The target is a TonB family C-terminal domain-containing protein from Neolewinella.

Target sequence: MALCDYLKNPSERKECMTEHIIKIIYGNLKWPPLARESCVEGMAVISFAVTETGVLEDFKIVRDPGAGTGEEALRVVKLLAEETGPWHPGTAGPDRKPVRVQYNMPVKFKLR

Starting binder sequence: SEEELQEIYDLLEEILDELEGDEDAEEGANPDDFDPENWEPIERKNLTFYKGRSTSSSYIIIVVDKDGNIVEQMTLYFSKSYKDWFAI

Backbone model:
């Protein structure tokens, strides 16, 4: 992501990017009405792949607390992909060749 | 496996709940000093979790199976905006 590239310190860039990710996810997270009414809490987890070109695809709900929370997590993770893409691809081997990497993104639903 | 995935995220929820309410009052940790050998191990049925201080506001979690393979890596981060801990 280019948003934080103005920061020269790698640790500062990582913190900037992490805070940005959190703001996109949790700033856009909408509690499903059924989850709010039923007091459903938990951690949804969305799996996706980052391709060799940094494109995010193959999104799946791999942990679902229920009552629509898995689907909402899926929506905001896809929104994150749209807002922050493309991502830096993973690399492997001595040539540091881009490779497809699977990620799991947890999304916390907590009533507080 | 699916059982391992659920085990990983069950423990992650426990860790985040334990951090709940704690602001990152950094004591003695250097944000740039990352040393996995000093990380706190948390042993479970088929997995070992290593939690290490990464920065003044973050921990790295590395999950290792019983064969020694790293099966997951996560960052726990304290957001000043939300005054809470999140896993990324």
């Amino acid at each position: 992501m280019a948003l934080c590239d103005y920061l020269k310190n790698p640790s500062e860039r990582k913190e900037c990017m992490t805070e940005h990710i959190i703001k996109i996810i949790y700033g856009n997270l909408k509690w499903p009405p059924l989850a709010r009414e039923s007091c459903v809490e938990g951690m949804a987890v969305i799996s996706f792949a980052v391709t060799e070109t940094g494109v995010l695809e193959d999104f799946k709900i791999v942990r679902d607390p229920g009552a629509g929370t898995g689907e909402e997590a899926l929506r905001v993770v896809k929104l994150l992909a749209e807002e922050t893409g493309p991502w830096h691809p993973g690399t492997a081997g001595p040539d540091r060749k881009p490779v497809r990497v699977q990620y799991n993104m947890p999304v916390k639903f907590k009533l507080r | 496996s699916e059982e391992e995935l659920q085990e990983i995220y069950d423990l992650l929820e426990e860790i985040l709940d334990e951090l709940e309410g704690d602001e990152d009052a950094e004591e003695g940790a250097n944000p740039d000093d990352f040393d996995p050998e000093n990380w706190e191990p948390i042993e479970r049925k088929n997995l070992t979790f290593y939690k290490g201080r990464s920065t003044s506001s973050s921990y790295i979690i590395i999950v290792v199976d019983k064969d020694g393979n790293i099966v997951e890596q996560m960052t726990l981060y304290f957001s000043k905006s939300y005054k809470d801990w999140f896993a990324i």

All structures and binding effects described here are computed predictions, not measurements.

## Variant 1: K45P

The K45P mutation is predicted to leave affinity for the target about where it was. Position 45 lies in a binder loop, where neither lysine nor proline keeps a lasting hold on the target. The parent sequence, meaning the best design so far and the basis for each new variant, stays as it is.

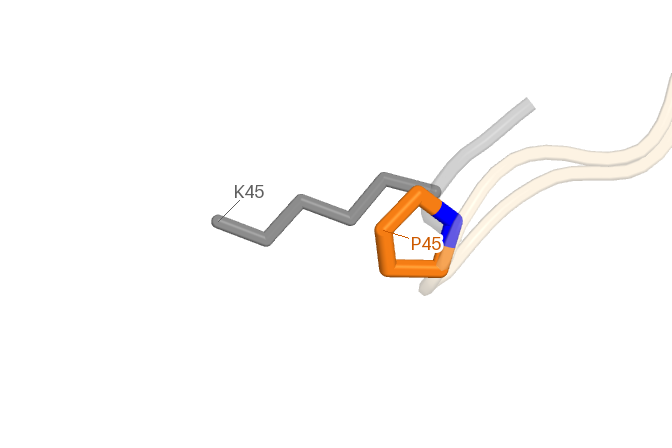
K45P, with the old side chain in gray and the new one in orange; target residues, otherwise blue, are too distant to be drawn. Throughout, dashed lines are the polar contacts of just the one model drawn; only those that persist from model to model count as bonds in the text.

## Variant 2: A87V

The predicted verdict on A87V: a neutral change. In the binder's fifth strand, alanine rests against target P106, and the larger valine also reaches target M43. Elsewhere, binder T55 loses its hydrogen bond to target E15, which may offset the extra hydrophobic contact. Alanine stays.

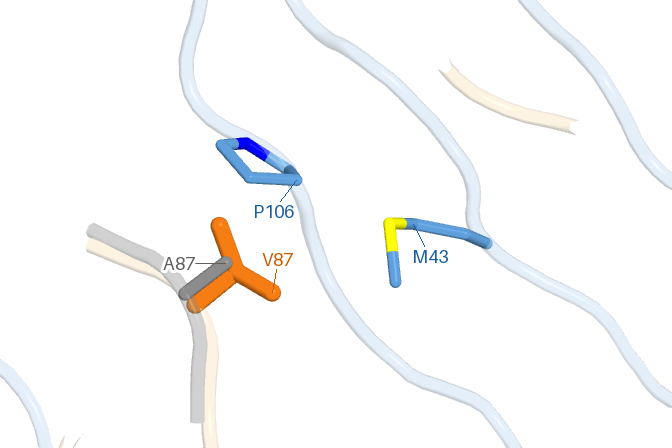
A87V beside target M43 and P106.

## Variant 3: S81N/F86W

If S81N/F86W is tested, it is expected to come out far behind the parent sequence. In the parent, loop residue S81 hydrogen-bonds to target E19, and F86 in the fifth strand lies against target I22, Y26 and K108. The variant cannot be placed reliably on the target, so its contacts are unknown. Tryptophan may be too bulky here, but its effect cannot be separated from that of S81N.

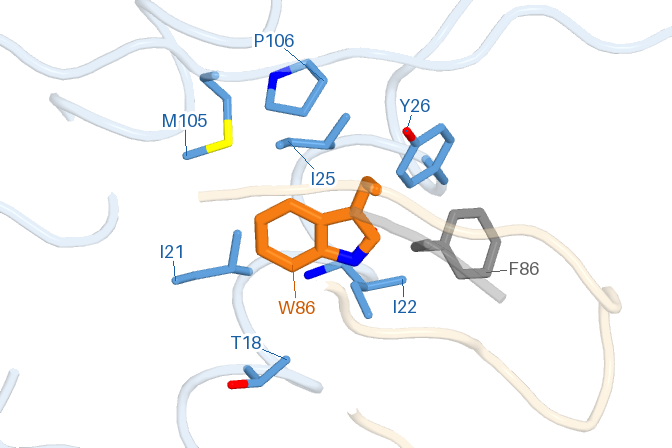
F86W, with the variant overlaid on the parent's pose, among target residues including I22, I25 and Y26.

## Variant 4: D17E

The modelled interface after D17E is plausibly more stable. Aspartate in the binder's first helix already forms a salt bridge with target K110. Glutamate keeps that bridge and also lies against the lysine, perhaps helped in this setting by its extra methylene group. D17E joins the parent sequence.

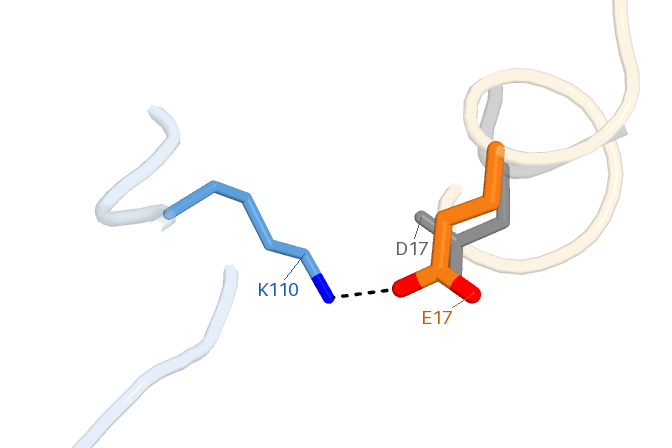
D17E next to target K110.

## Variant 5: F86H

Think of F86H as a predicted downgrade to binding. Histidine still meets target I22 and Y26 but gives up phenylalanine's contact with target K108. A smaller, more polar ring is probably a poorer match for this largely hydrophobic patch, and the parent keeps F86.

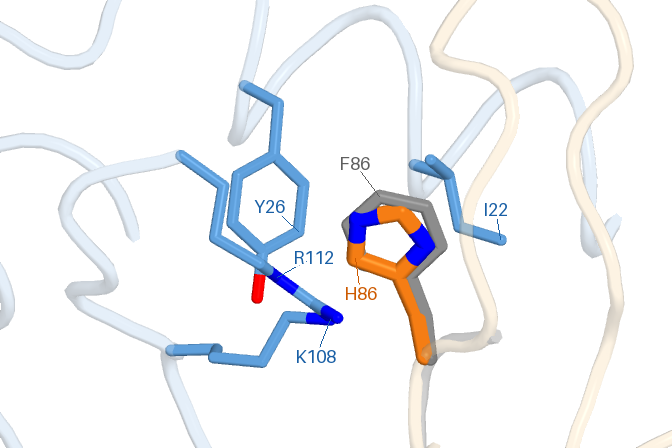
F86H with target I22, Y26, K108 and R112.

## Variant 6: D84A

The D84A mutation is predicted to compromise affinity for the target. D84, in the binder's fifth strand, forms a salt bridge with target K108, which alanine only grazes. Removing the negative charge is the likely cause, though binder E72 also loses its hydrogen bond to target N104. The aspartate is retained.

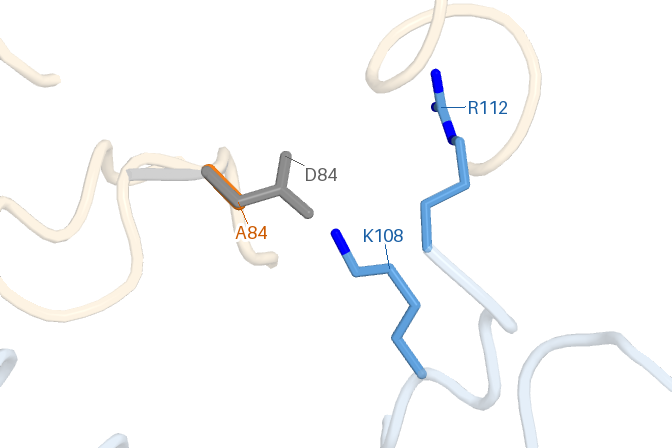
D84A near target K108 and R112.

## Variant 7: Y77L/S81K

In summary, Y77L/S81K is a computed improvement. In the binder's fourth strand, leucine covers the same target residues as tyrosine (E15, T18, E19 and I22), without the hydrogen bond to E19. Binder position 81 loses its own bond to E19 on becoming lysine, as does nearby S79.

Meanwhile, binder T55 settles against target S11 and E15, and binder I60 against target K14. This new packing may outweigh the lost hydrogen bonds, although neither mutation can be credited alone. Both are carried forward.

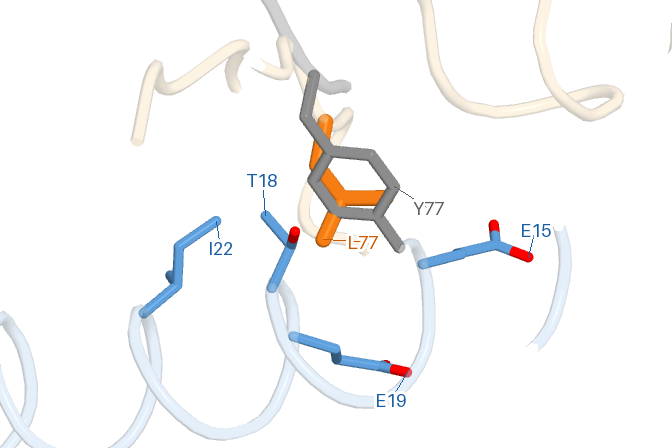
Y77L against target E15, T18, E19 and I22.

## Variant 8: E2L/S57N

Put to the test, E2L/S57N is expected to finish ahead of the parent sequence. In the binder's first helix, E2 has no persistent target contact, while leucine just brushes target V62. Loop position 57 skims target E15 as either serine or asparagine. Binder Q6 also trades a backbone hydrogen bond to target R63 for packing against it. These small shifts do not clearly explain the gain, but both mutations enter the parent.

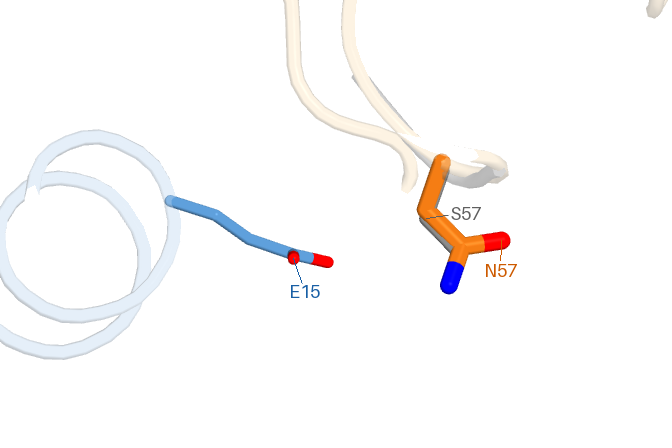
S57N near target E15.

## Variant 9: E4L/L11D

After E4L/L11D, the predicted interface is plausibly more stable. Both positions are in the binder's first helix, and neither engages the target consistently before or after. Binder Q6 regains its backbone hydrogen bond to target R63, so the benefit may come indirectly from how the helix sits. The pair is kept.

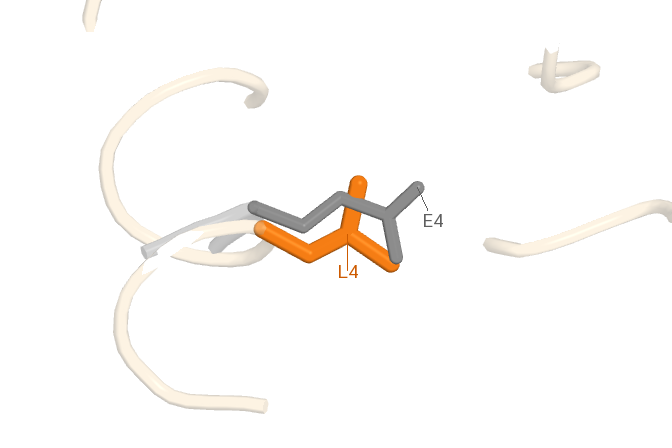
E4L, with no target residue near enough to be drawn.

## Variant 10: T55E/Y82T

Think of T55E/Y82T as a large downgrade to predicted binding. T55, in the binder's second strand, touches target S11 and E15 and hydrogen-bonds to the latter; glutamate makes only a hydrogen bond to S11. Loop residue Y82 lies on target I22 and Y26 and bonds to the Y26 backbone, all of which threonine gives up.

Binder S54, I60 and T75 lose contacts too. Charge repulsion near target E15 and the missing aromatic ring could both contribute. Neither mutation is kept.

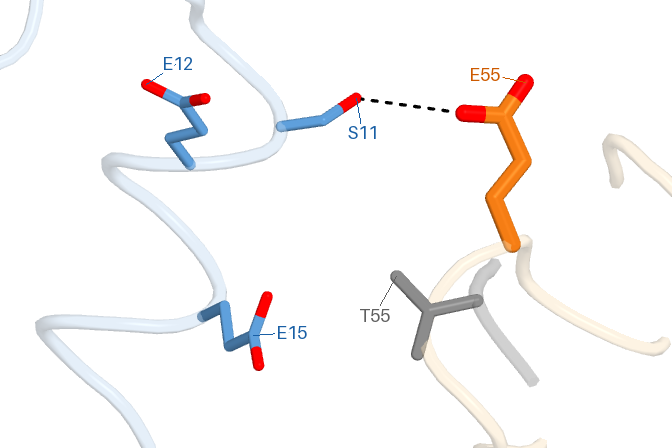
T55E with target S11, E12 and E15.

## Variant 11: W85T

The W85T mutation sharply compromises predicted affinity. W85, in the binder's fifth strand, hydrogen-bonds through its backbone to target K108, whereas threonine makes only glancing contact with target Y26 and K108. The binder shifts position, rearranging its contacts along the target helix. Since threonine has the same backbone groups, the tryptophan side chain may serve to hold the strand in place. W85 stays.

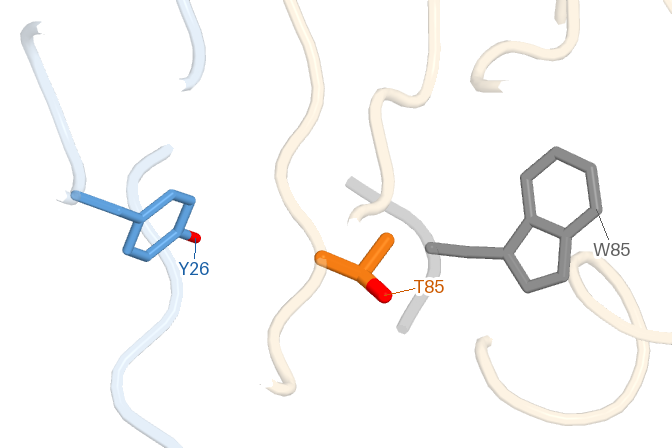
W85T beside target Y26.

## Variant 12: E17D/N57G

The predicted verdict on E17D/N57G: a neutral change. Either acid at binder position 17 forms the salt bridge with target K110, and glycine at 57 skims target E15 much as asparagine does. The packing that E17 showed in variant 4 is already absent from this parent, which may explain why reverting seems to cost little, though N57G could also mask a loss. The parent sequence is unchanged.

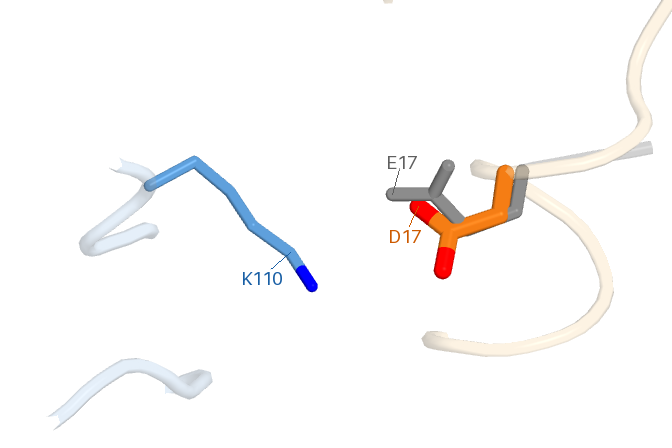
E17D next to target K110.

## Variant 13: L77A/I88H

If L77A/I88H is tested, the prediction is that it will trail the parent sequence. Alanine reduces L77's broad contact with the target helix to a light touch on T18. At the binder's C-terminus, I88 sits against target T18, I21 and I22; histidine adds a hydrogen bond to T18 and reaches target M105 but leaves I22. Poorer hydrophobic cover of I22 is a possible cause, even though binder S79 now touches it. The pair is dropped.

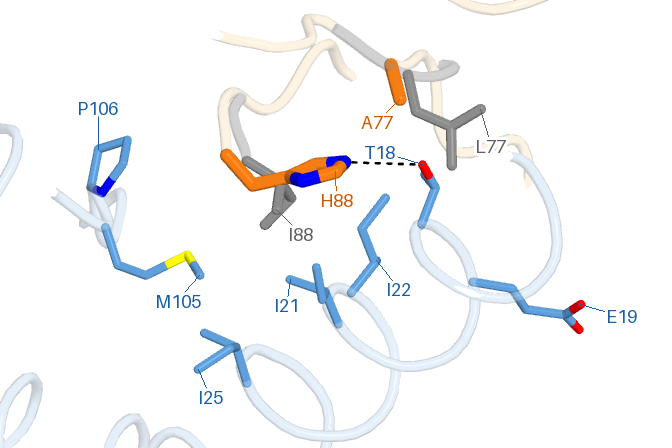
L77A/I88H among target residues including T18, I21, I22 and M105.

## Variant 14: N57S/D84A

The modelled interface after N57S/D84A is plausibly far less stable. In this parent, N57 only grazes target E15, but D84 forms salt bridges with target K108, K110 and R112. No dependable bound arrangement emerges for the variant. Because D84A also hurt on its own, the lost charge is the likelier culprit, though N57S may add to the damage. Neither is adopted.

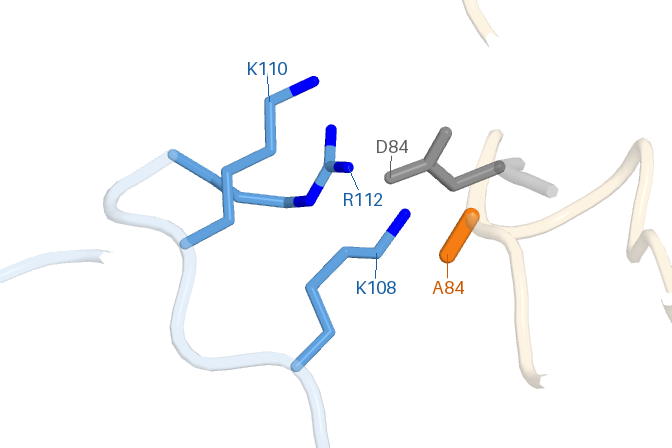
D84A, with the variant overlaid on the parent's pose, near target K108, K110 and R112.

## Variant 15: L5Y/Y9S

Think of L5Y/Y9S as a major downgrade to computed binding. In the binder's first helix, L5 touches target V62 while Y9 spreads across target V45, R63 and P106. The new Y5 meets target V45 and N104 instead, and S9 reaches only R63, with a hydrogen bond. Binder Q6 and E72 also lose contacts. A tyrosine one turn earlier apparently cannot replace the original arrangement, which the parent retains.

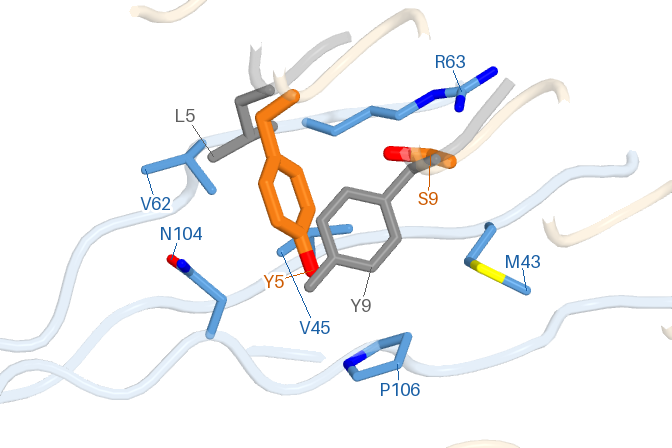
L5Y/Y9S with target residues including V45, V62, R63, N104 and P106.

## Variant 16: G28N

The G28N mutation is expected to spare affinity for the target. Glycine in this binder loop hardly reaches target S11, while asparagine hydrogen-bonds to target N9 and S11. Binder N57 also gains a bond to target E15. Such bonds may bring little net benefit because they replace bonds to water. G28 stays.

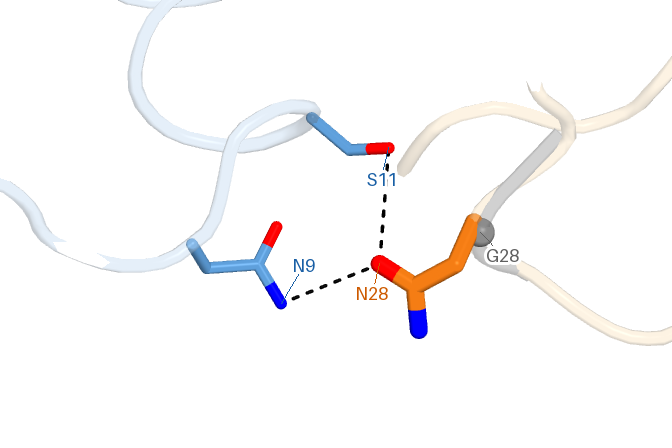
G28N beside target N9 and S11.

## Variant 17: Q6D/F86L

In summary, Q6D/F86L is predicted to be neutral. In the binder's first helix, aspartate gives up glutamine's hydrogen bond to the target V62 backbone but forms a salt bridge with target R63. Leucine at 86 preserves the contacts with target I22, Y26 and K108. This suggests that hydrophobic fit matters more there than an aromatic ring, although the mutations could be offsetting each other. Neither is carried forward.

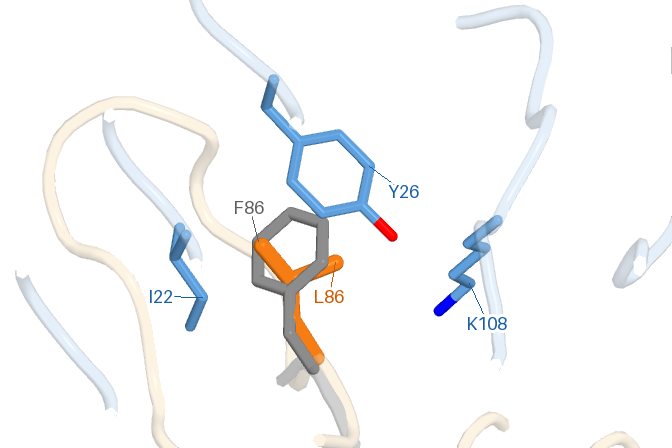
F86L against target I22, Y26 and K108.

## Variant 18: I60V/T75Y

If I60V/T75Y is tested, it is expected to come out level with the parent sequence. Shortening I60 in the binder's third strand removes its contact with target K14. In the fourth strand, T75 touches target T18, whereas tyrosine reaches K14, perhaps taking over the isoleucine's role. The parent stands.

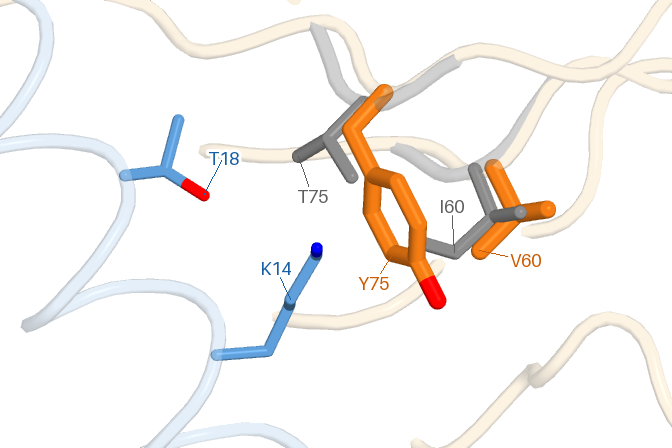
I60V/T75Y with target K14 and T18.

## Variant 19: Y9W/F86P

After Y9W/F86P, the computed interface is plausibly much less stable. Tryptophan keeps target V45 and R63 and adds M43 and N104, but loses P106. Proline abandons F86's contacts with target I22, Y26 and K108 and, with its constrained backbone, may distort the strand. The binder shifts, and its L5 and Q6 let go of target V62. Either mutation could contribute, and both are rejected.

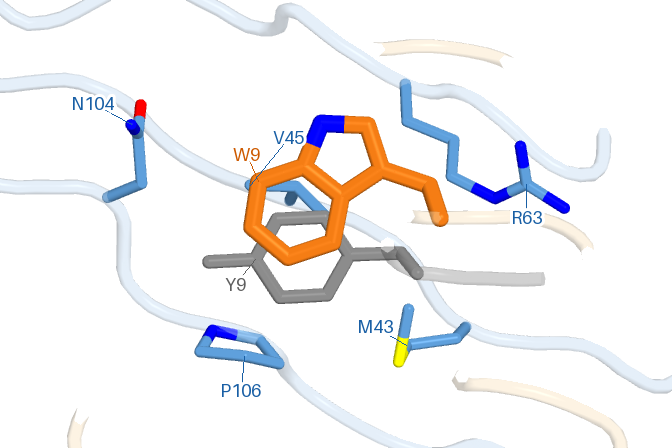
Y9W among target M43, V45, R63, N104 and P106.

## The best design

The best design is variant 9, which carries E2L/E4L/L11D/D17E/S57N/Y77L/S81K. It is predicted to bind far better than the starting sequence, and its interface is modelled with confidence.

Final sequence: SLELLQEIYDDLEEILEELEGDEDAEEGANPDDFDPENWEPIERKNLTFYKGRSTSNSYIIIVVDKDGNIVEQMTLLFSKKYKDWFAI

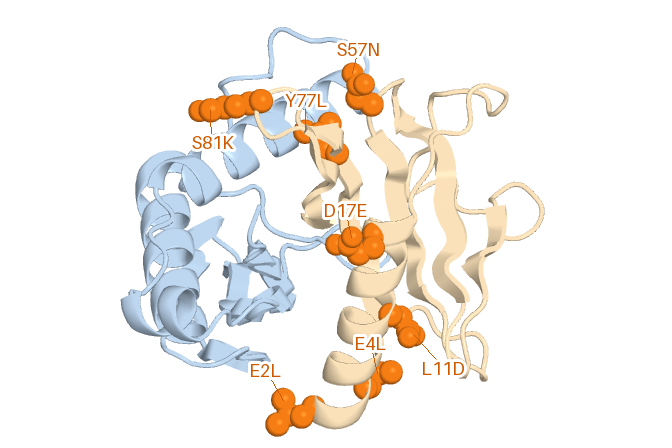
The final complex, with the target in pale blue, the binder in pale orange and the side chains that differ from the start as orange spheres.

## What this target wants from a binder

The predictions favor hydrophobic cover for the target helix around T18, I21, I22 and Y26, supplied by binder L77, Y82, F86 and I88. Leucine appears sufficient at 77 and tolerable at 86. On the binder's first helix, they favor keeping aliphatic L5 against target V62, L12 against target M43, and aromatic Y9 across target V45, R63 and P106.

They also favor acidic side chains opposite the target's basic ones: binder D10 and E13 at target R63, an acid at binder position 17 for target K110, and binder D84 at target K108, K110 and R112. Binder W85 is worth preserving even though its contact runs through the backbone.

The clearest things to avoid are removing the charge at 84, shrinking W85 and placing a polar ring at 86. Paired mutations also argue, less directly, against small residues at 9, 77 and 82, glutamate at 55, and proline or tryptophan at 86. Extra hydrogen bonds at the edge of the interface do not necessarily improve predicted binding.